# Fitting a minibinder to a DUF952 protein

How does a small helical protein hold on to a surface where greasy side chains lie among polar backbone groups? Covering the nonpolar parts is favorable, but any polar group buried along with them gives up its hydrogen bonds to water. That is the problem posed by this site on a DUF952 domain-containing protein from Gammaproteobacteria. All structures and binding effects described here are computed predictions, not measurements.

Target sequence: MKKLYHIVNKSELETILQTQEYTPASLGSEGFVHLAYYEQLQTIISQFFVAATGVCLLEIDPNKLNFEVKNEAPAGIENDGNLYPHLYGPLQTRAVSRVYELTIDSQGNFQEDELEVKLF

Starting binder, 71 residues: SPNMTEPERRAVIRVEAKAMLARIMEFFRRKHAEAGDTGVTEAEIEREGREQLRKYLQYEGLGRYFELLDE

Computed backbone of the complex, before any changes:
């Protein structure tokens, strides 16, 4: 199965990795966690993370998730005709396979650099 | 912080949102300059920046905090 990705603030990273599940605010406000396939990251970054700093990218093994992932029309963004993966429950932190620091330049391009963190 | 009071949480989010708005506005200033758009105003840049910040906050599930910019 294709890997999934989720962007978090670096300030939350230690807390996320020290708990068994992560409940981002979108789960309460929208009913799901925003995920992305790797090829969708540029679109998400360009629409939502313009000029963002101090963010990390979580790589997620979908086989280790406990809740349904639905490929659905985007919520709260421009509909580009593509479907985006939405996780309908908390993110099991054991599903995180890698963590990257995410650097976003002045043109909206991004670069990921793997962080050495203790994973479950 | 898990035990932050709501006024403390609002204050932190307000500061962070204002800092993010400033960064977004600088990003749009640079884009307009690179495109040769000499007619853009600071008011137009702020409008673009606020629209972008609202998208960011909504995507993060924090959309209800957008109005803190005007407090």
């Amino acid at each position: 199965m294709k890997k999934l990705y989720h962007i978090v603030n670096k300030s939350e990273l230690e807390t996320i990795l020290q708990t068994q599940e992560y409940t981002p605010a979108s789960l309460g406000s929208e009913g799901f966690v925003h995920l992305a396939y790797y090829e969708q990251l540029q679109t998400i970054i360009s629409q939502f993370f313009v000029a963002a700093t101090g963010v990390c990218l979580l790589e997620i093994d979908p086989n280790k998730l406990n809740f349904e992932v639905k490929n659905e029309a985007p919520a709260g963004i421009e509909n580009d005709g593509n479907l985006y993966p939405h996780l309908y429950g908390p993110l099991q932190t054991r599903a995180v396979s890698r963590v990257y620091e995410l650097t976003i330049d002045s043109q909206g391009n991004f670069q990921e650099d793997e962080l050495e963190v203790k994973l479950f | 912080s898990p035990n932050m009071t709501e006024p403390e949480r609002r204050a932190v989010i307000r500061v962070e949102a204002k800092a993010m708005l400033a960064r977004i506005m600088e990003f749009f200033r640079r884009k307009h300059a690179e495109a040769g758009d000499t007619g853009v105003t600071e008011a137009e840049i702020e409008r673009e920046g606020r629209e972008q910040l609202r998208k960011y906050l909504q995507y993060e599930g924090l959309g209800r905090y957008f109005e803190l910019l005007d407090e």

At the start, the binder's first helix lies against a target loop carrying Val50, Ala51 and Ala52, while its second helix meets the target's Phe48 and Phe49. Each trial makes one substitution in the current lead, the best binder so far.

## Around the target's Val50 loop

If we introduce methionine in place of Gln52, does predicted binding go down? Yes, it drops sharply. On the binder's second helix, Gln52 hydrogen-bonds to the backbone of target Gln47 and rests against Val50. Methionine has no amide to make that bond, a plausible cause, though the variant cannot be placed reliably enough to read its contacts.

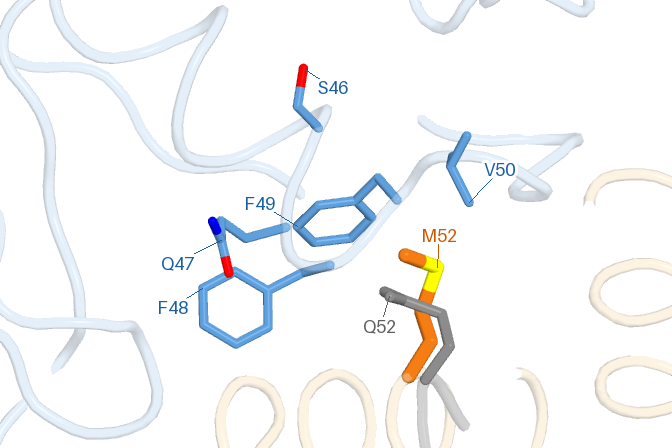
Methionine (orange) in place of Gln52 (gray), with target residues Ser46 through Val50 in blue. Dashes in these pictures mark polar contacts in a single prediction; the description keeps to bonds found in a majority of the models.

Consider leucine in place of Ile24, on the first helix: does modelled binding drop? No, it climbs a long way, and this variant becomes the current lead. Isoleucine only grazes target Val50 and Ala51, whereas leucine settles against both. The two are isomers, so the gain probably comes from shape, with leucine branching farther from the backbone.

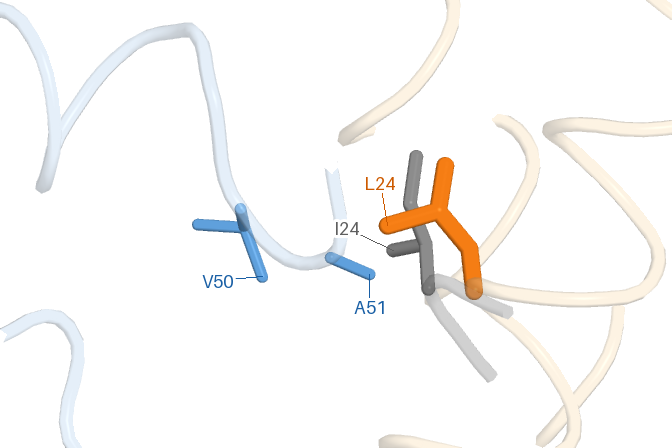
Leucine in place of Ile24, beside target Val50 and Ala51.

Is predicted binding increased, decreased or unchanged with glutamine in place of Phe27? Decreased. This first-helix ring lies against target Val50 and Ser106. With glutamine the binder sits differently, and the new side chain merely brushes target Ser11, Thr53 and Gly54. A flexible amide seems a poor replacement for a broad nonpolar face.

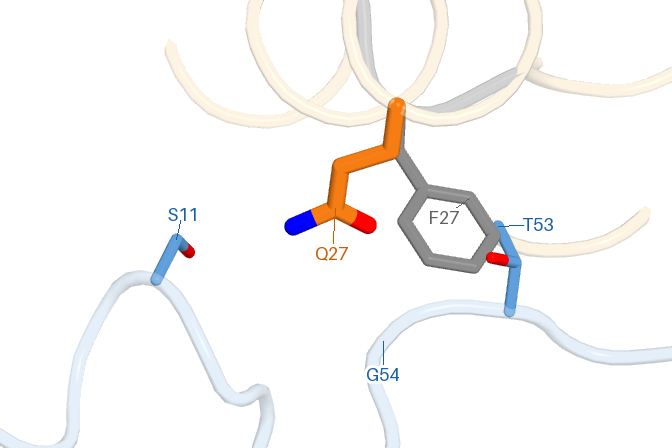
Glutamine in place of Phe27, with the old binder overlaid on the new pose near target Ser11, Thr53 and Gly54.

What does phenylalanine in place of Leu24 do to recognition of the target? Recognition is predicted to suffer badly. Leucine's close fit to target Val50 and Ala51 gives way to glancing contact with Phe48, Val50 and Ala52, and binder Tyr56 loses its packing against target Phe48. The ring is probably too bulky for this spot.

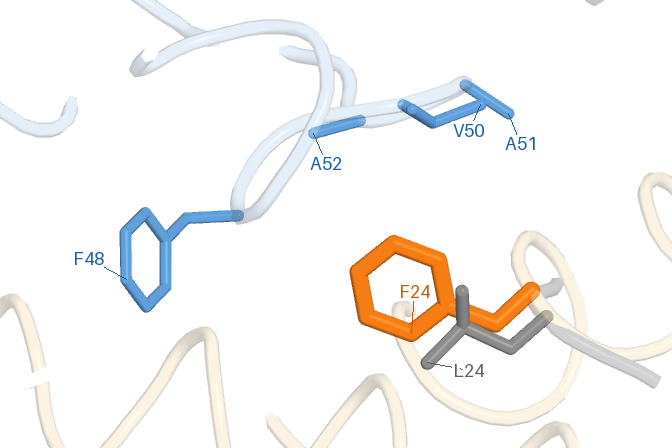
Phenylalanine in place of Leu24, with target Phe48, Val50, Ala51 and Ala52.

## Aromatic rings on both sides of the interface

Would one expect weaker binding with valine in place of Tyr56? Yes, weaker binding is expected. From the second helix, tyrosine reaches target Phe48 and Phe49, while valine reaches only Phe48. Binder Met20 also loses target Ala52, and binder Leu24 and Gln52 lose Val50, suggesting a loosening that spreads beyond the substitution.

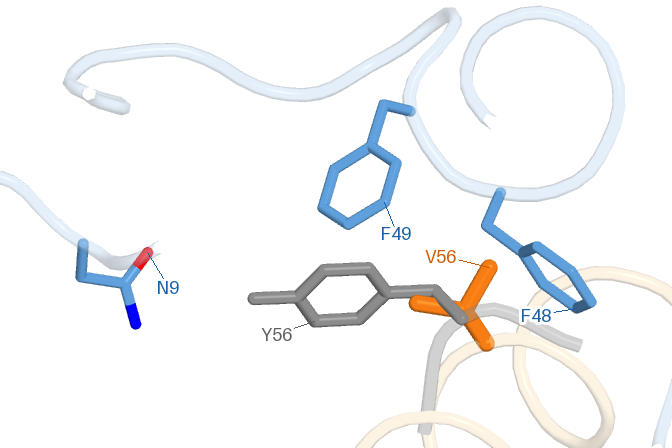
Valine in place of Tyr56, with target Asn9, Phe48 and Phe49.

True or false: arginine in place of Tyr59 weakens predicted binding? True, and by a wide margin. This second-helix tyrosine nestles among target His34, Ile44, Phe48 and Phe49, and its own backbone hydrogen-bonds to His34. The arginine variant yields no trustworthy arrangement, perhaps because such a largely nonpolar setting accommodates a charge poorly.

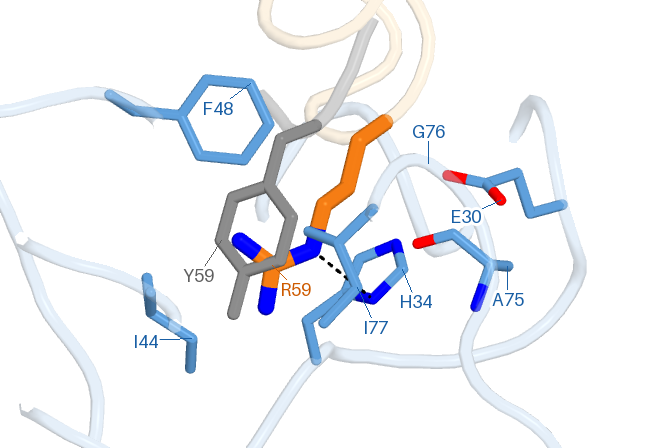
Arginine in place of Tyr59, with target residues including His34, Ile44 and Phe48.

If we put glutamate in place of Phe27, does computed binding fall? Yes, steeply. The ring's contacts with target Val50 and Ser106 disappear, glutamate finds no lasting partner, and the binder takes a different pose. A charge is costlier to pull out of water than an amide, which may be why glutamate fares worse than glutamine.

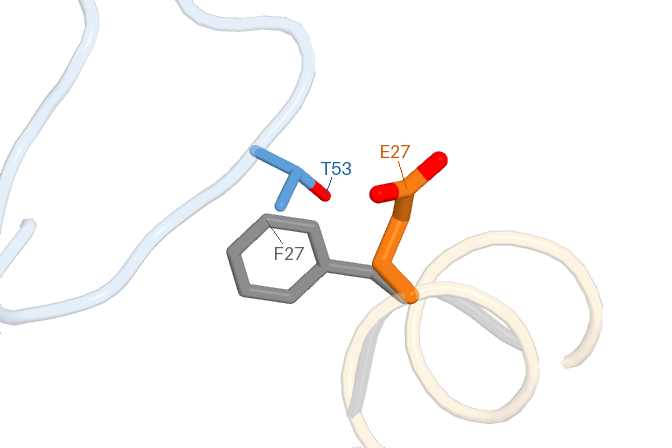
Glutamate in place of Phe27, with the old binder overlaid on the new pose near target Thr53.

Now judge threonine in place of Tyr56: does predicted binding drop? No, it climbs, and the current lead now carries both Leu24 and Thr56. Threonine gives up tyrosine's contact with target Phe49, but stays against Phe48 and adds a hydrogen bond to its backbone. Valine has nearly the same shape without the hydroxyl, so that bond is the likely benefit, even though binder Leu24 slips off target Ala51.

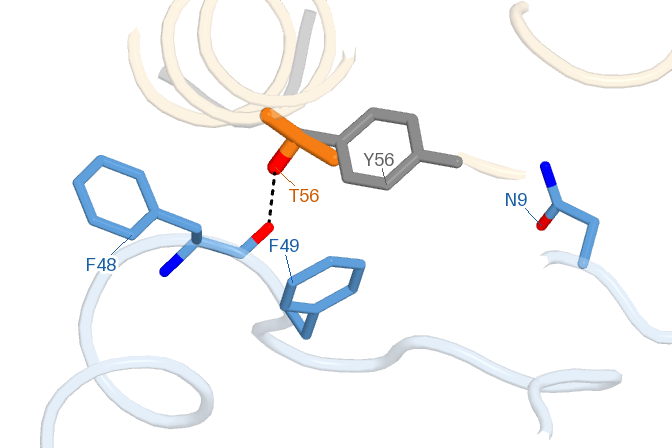
Threonine in place of Tyr56, with target Asn9, Phe48 and Phe49.

Does tyrosine in place of Phe27 leave modelled binding increased, decreased or unchanged? Essentially unchanged, so Phe27 stays. In the current lead, phenylalanine rests on target Val50 alone, and tyrosine adds Ala51 without a clear benefit. Set beside glutamine and glutamate, this suggests that the ring is what matters here.

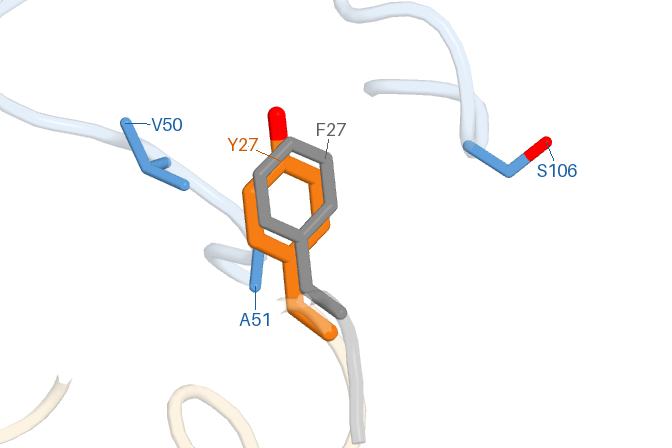
Tyrosine in place of Phe27, with target Val50, Ala51 and Ser106.

## Contacts at the target's Ala25, His34 and Gln47

How does phenylalanine in place of Leu62, on the third helix, affect recognition? Predicted recognition suffers. Both side chains lean on target Ala25, so the larger ring gains no new partner. The contacts do not explain the decline.

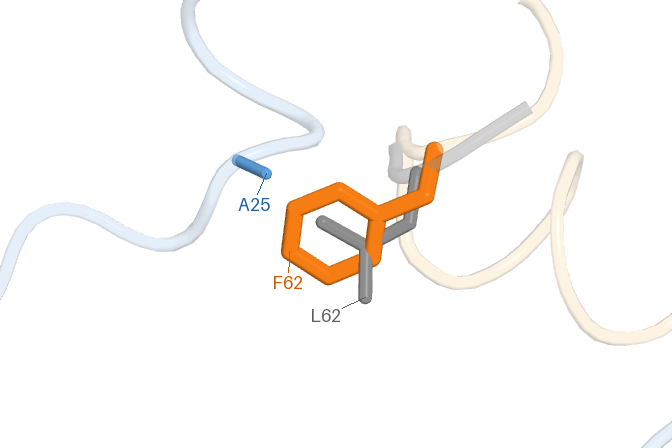
Phenylalanine in place of Leu62, beside target Ala25.

Should we expect phenylalanine in place of Tyr59 to bind less well than the current lead? Yes, much weaker binding is expected. The ring keeps target Ile44, Phe48 and Phe49 and gains Ile77, but both the packing and the hydrogen bond with His34 vanish. Binder Leu62 also leaves target Ala25. Because the lost bond involves the binder's backbone, tyrosine's hydroxyl may act indirectly, helping to seat this part of the binder.

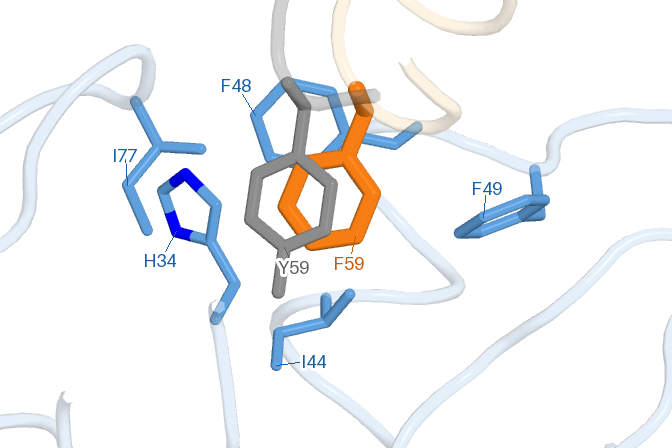
Phenylalanine in place of Tyr59, among target His34, Ile44, Phe48, Phe49 and Ile77.

Is it true that aspartate in place of Gln52 makes a weaker binder? It is: the prediction is far weaker. The hydrogen bond to target Gln47's backbone is lost and contact with Val50 becomes marginal, although binder Phe27 picks up target Ser106. Aspartate is shorter and, like methionine, lacks a side-chain hydrogen-bond donor, which points to glutamine's amide as the useful feature.

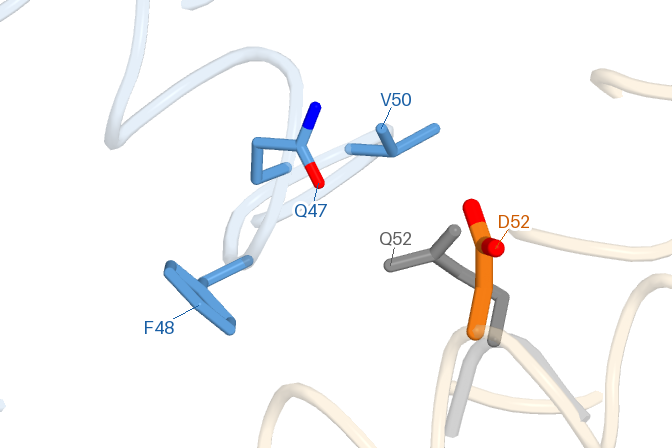
Aspartate in place of Gln52, with target Gln47, Phe48 and Val50.

## The rim and the target's backbone

If we introduce serine in place of Arg30, does predicted binding go down? No, it holds steady, and Arg30 is retained. This first-helix arginine only skims target Ser106, and serine makes no consistent contact. Neighboring binder Lys31 gains a hydrogen bond to the backbone of Ser106, with no evident net benefit. Position 30 appears peripheral.

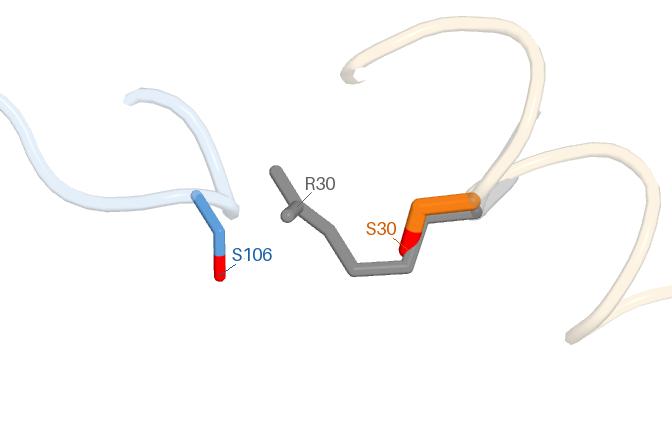
Serine in place of Arg30, near target Ser106.

Take serine in place of Thr56: does computed binding drop? No, it stays about level, and the current lead keeps threonine. Serine no longer packs against target Phe48 but preserves the hydrogen bond to its backbone, while binder Lys55 gains contact with target Gln47. Together with valine's result, this suggests that threonine's hydroxyl matters more than its methyl group.

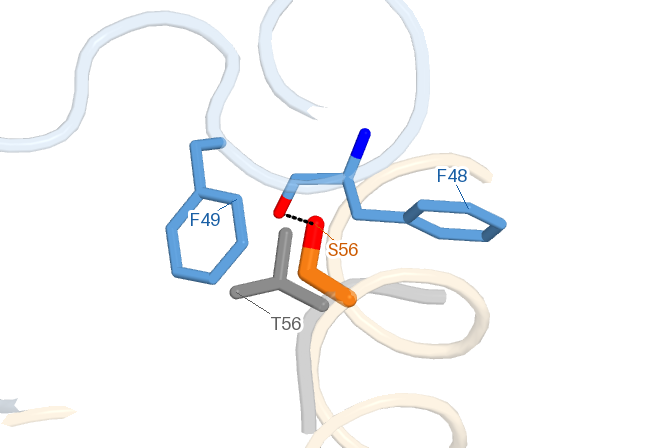
Serine in place of Thr56, with target Phe48 and Phe49.

Does isoleucine in place of Gly61 increase predicted binding, decrease it or leave it alone? It decreases it greatly. In a binder loop, glycine lies just within reach of target Ala25, Ser26 and Ser29. Isoleucine meets target Asn9 instead, and the binder shifts, pulling its Leu62 off Ala25. New contacts from binder Arg23, Phe27 and Thr56 to target Thr53, Ser106 and Phe49, respectively, do not compensate. The loop probably needs glycine's small size or backbone freedom.

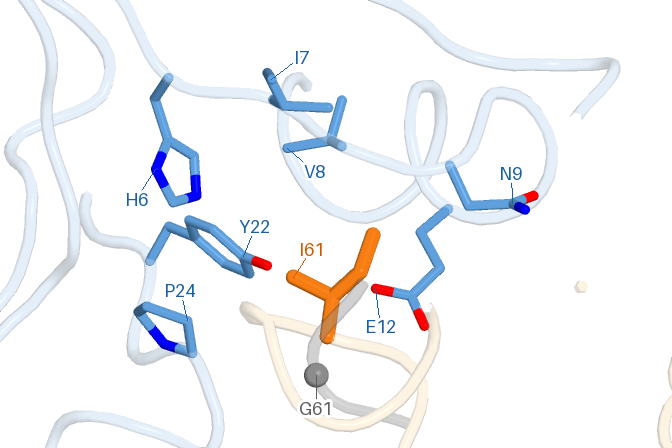
Isoleucine in place of Gly61, with the old binder overlaid on the new pose near target residues including Asn9, Tyr22 and Pro24.

What happens to recognition with alanine in place of Leu62? Modelled recognition suffers. Leucine reaches target Ala25, whereas alanine keeps no stable contact, and binder Arg23 loses its hydrogen bond to the backbone of target Ala51. Since phenylalanine also falls short, a medium-sized nonpolar side chain seems to fit best.

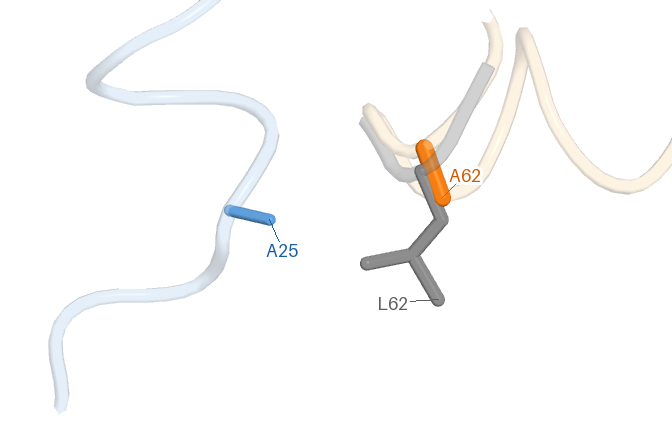
Alanine in place of Leu62, near target Ala25.

Would one anticipate weaker binding with histidine in place of Met20? No, stronger binding is predicted, and this variant becomes the current lead. Met20, on the first helix, touches the target loop in the starting binder but has no persistent contact by this stage. Histidine lies against target Ala51 and Ala52 and hydrogen-bonds to the backbone of Val50. Binder Arg23 also gains a hydrogen bond to target Thr53, and binder Leu24 regains Ala51. A flat, polar ring seems well matched to a loop of small side chains and accessible backbone.

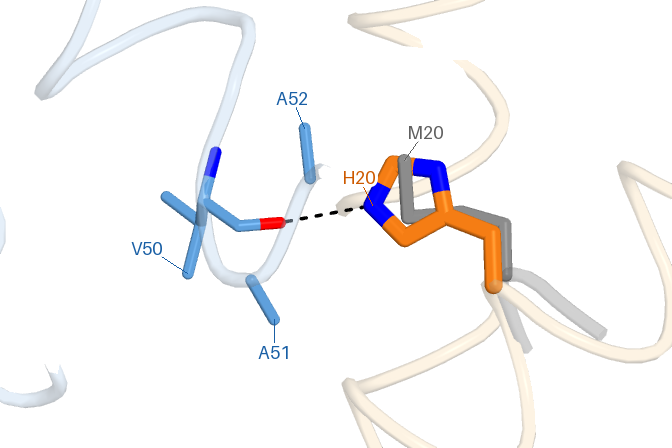
Histidine in place of Met20, with target Val50, Ala51 and Ala52.

## The whole interface

The best design overall carries histidine in place of Met20, leucine in place of Ile24 and threonine in place of Tyr56. It is predicted to bind far better than the starting binder, and its interface is modelled with confidence.

Final binder: SPNMTEPERRAVIRVEAKAHLARLMEFFRRKHAEAGDTGVTEAEIEREGREQLRKTLQYEGLGRYFELLDE

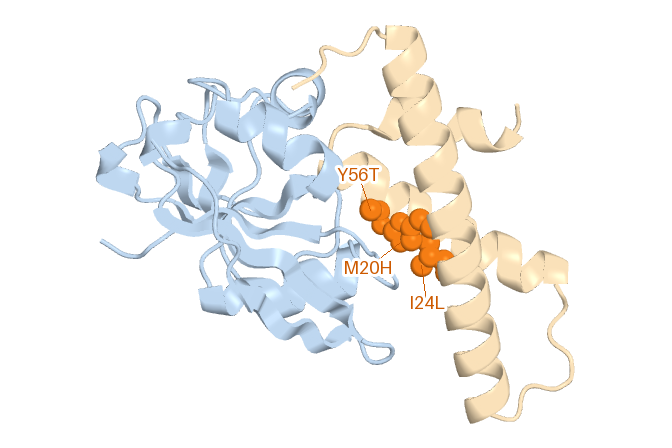
The final complex, with the target in pale blue, the binder in pale orange and the side chains that differ from the start as orange spheres.

The predictions favor a binder that covers the target's nonpolar stretch from Phe48 to Ala52 while hydrogen-bonding to the backbone in and beside it. Binder His20, Arg23, Gln52 and Thr56 supply those bonds, to target Val50, Ala51, Gln47 and Phe48, respectively. Among the side chains tried, that means a polar ring at position 20, a long amide at 52 and a small hydroxyl-bearing residue at 56.

For packing, the predictions favor leucine at binder positions 24 and 62, phenylalanine or tyrosine at 27, and specifically tyrosine at 59, with glycine at 61. Binder Lys55 and Glu60 also touch the target's pair of phenylalanines, though no trial tests them.

They argue against glutamine or glutamate at 27, phenylalanine at 24 or 62, alanine at 62, valine at 56 and bulk at 61. Some of the largest predicted losses follow replacement of Gln52 or Tyr59, even with a side chain of similar size.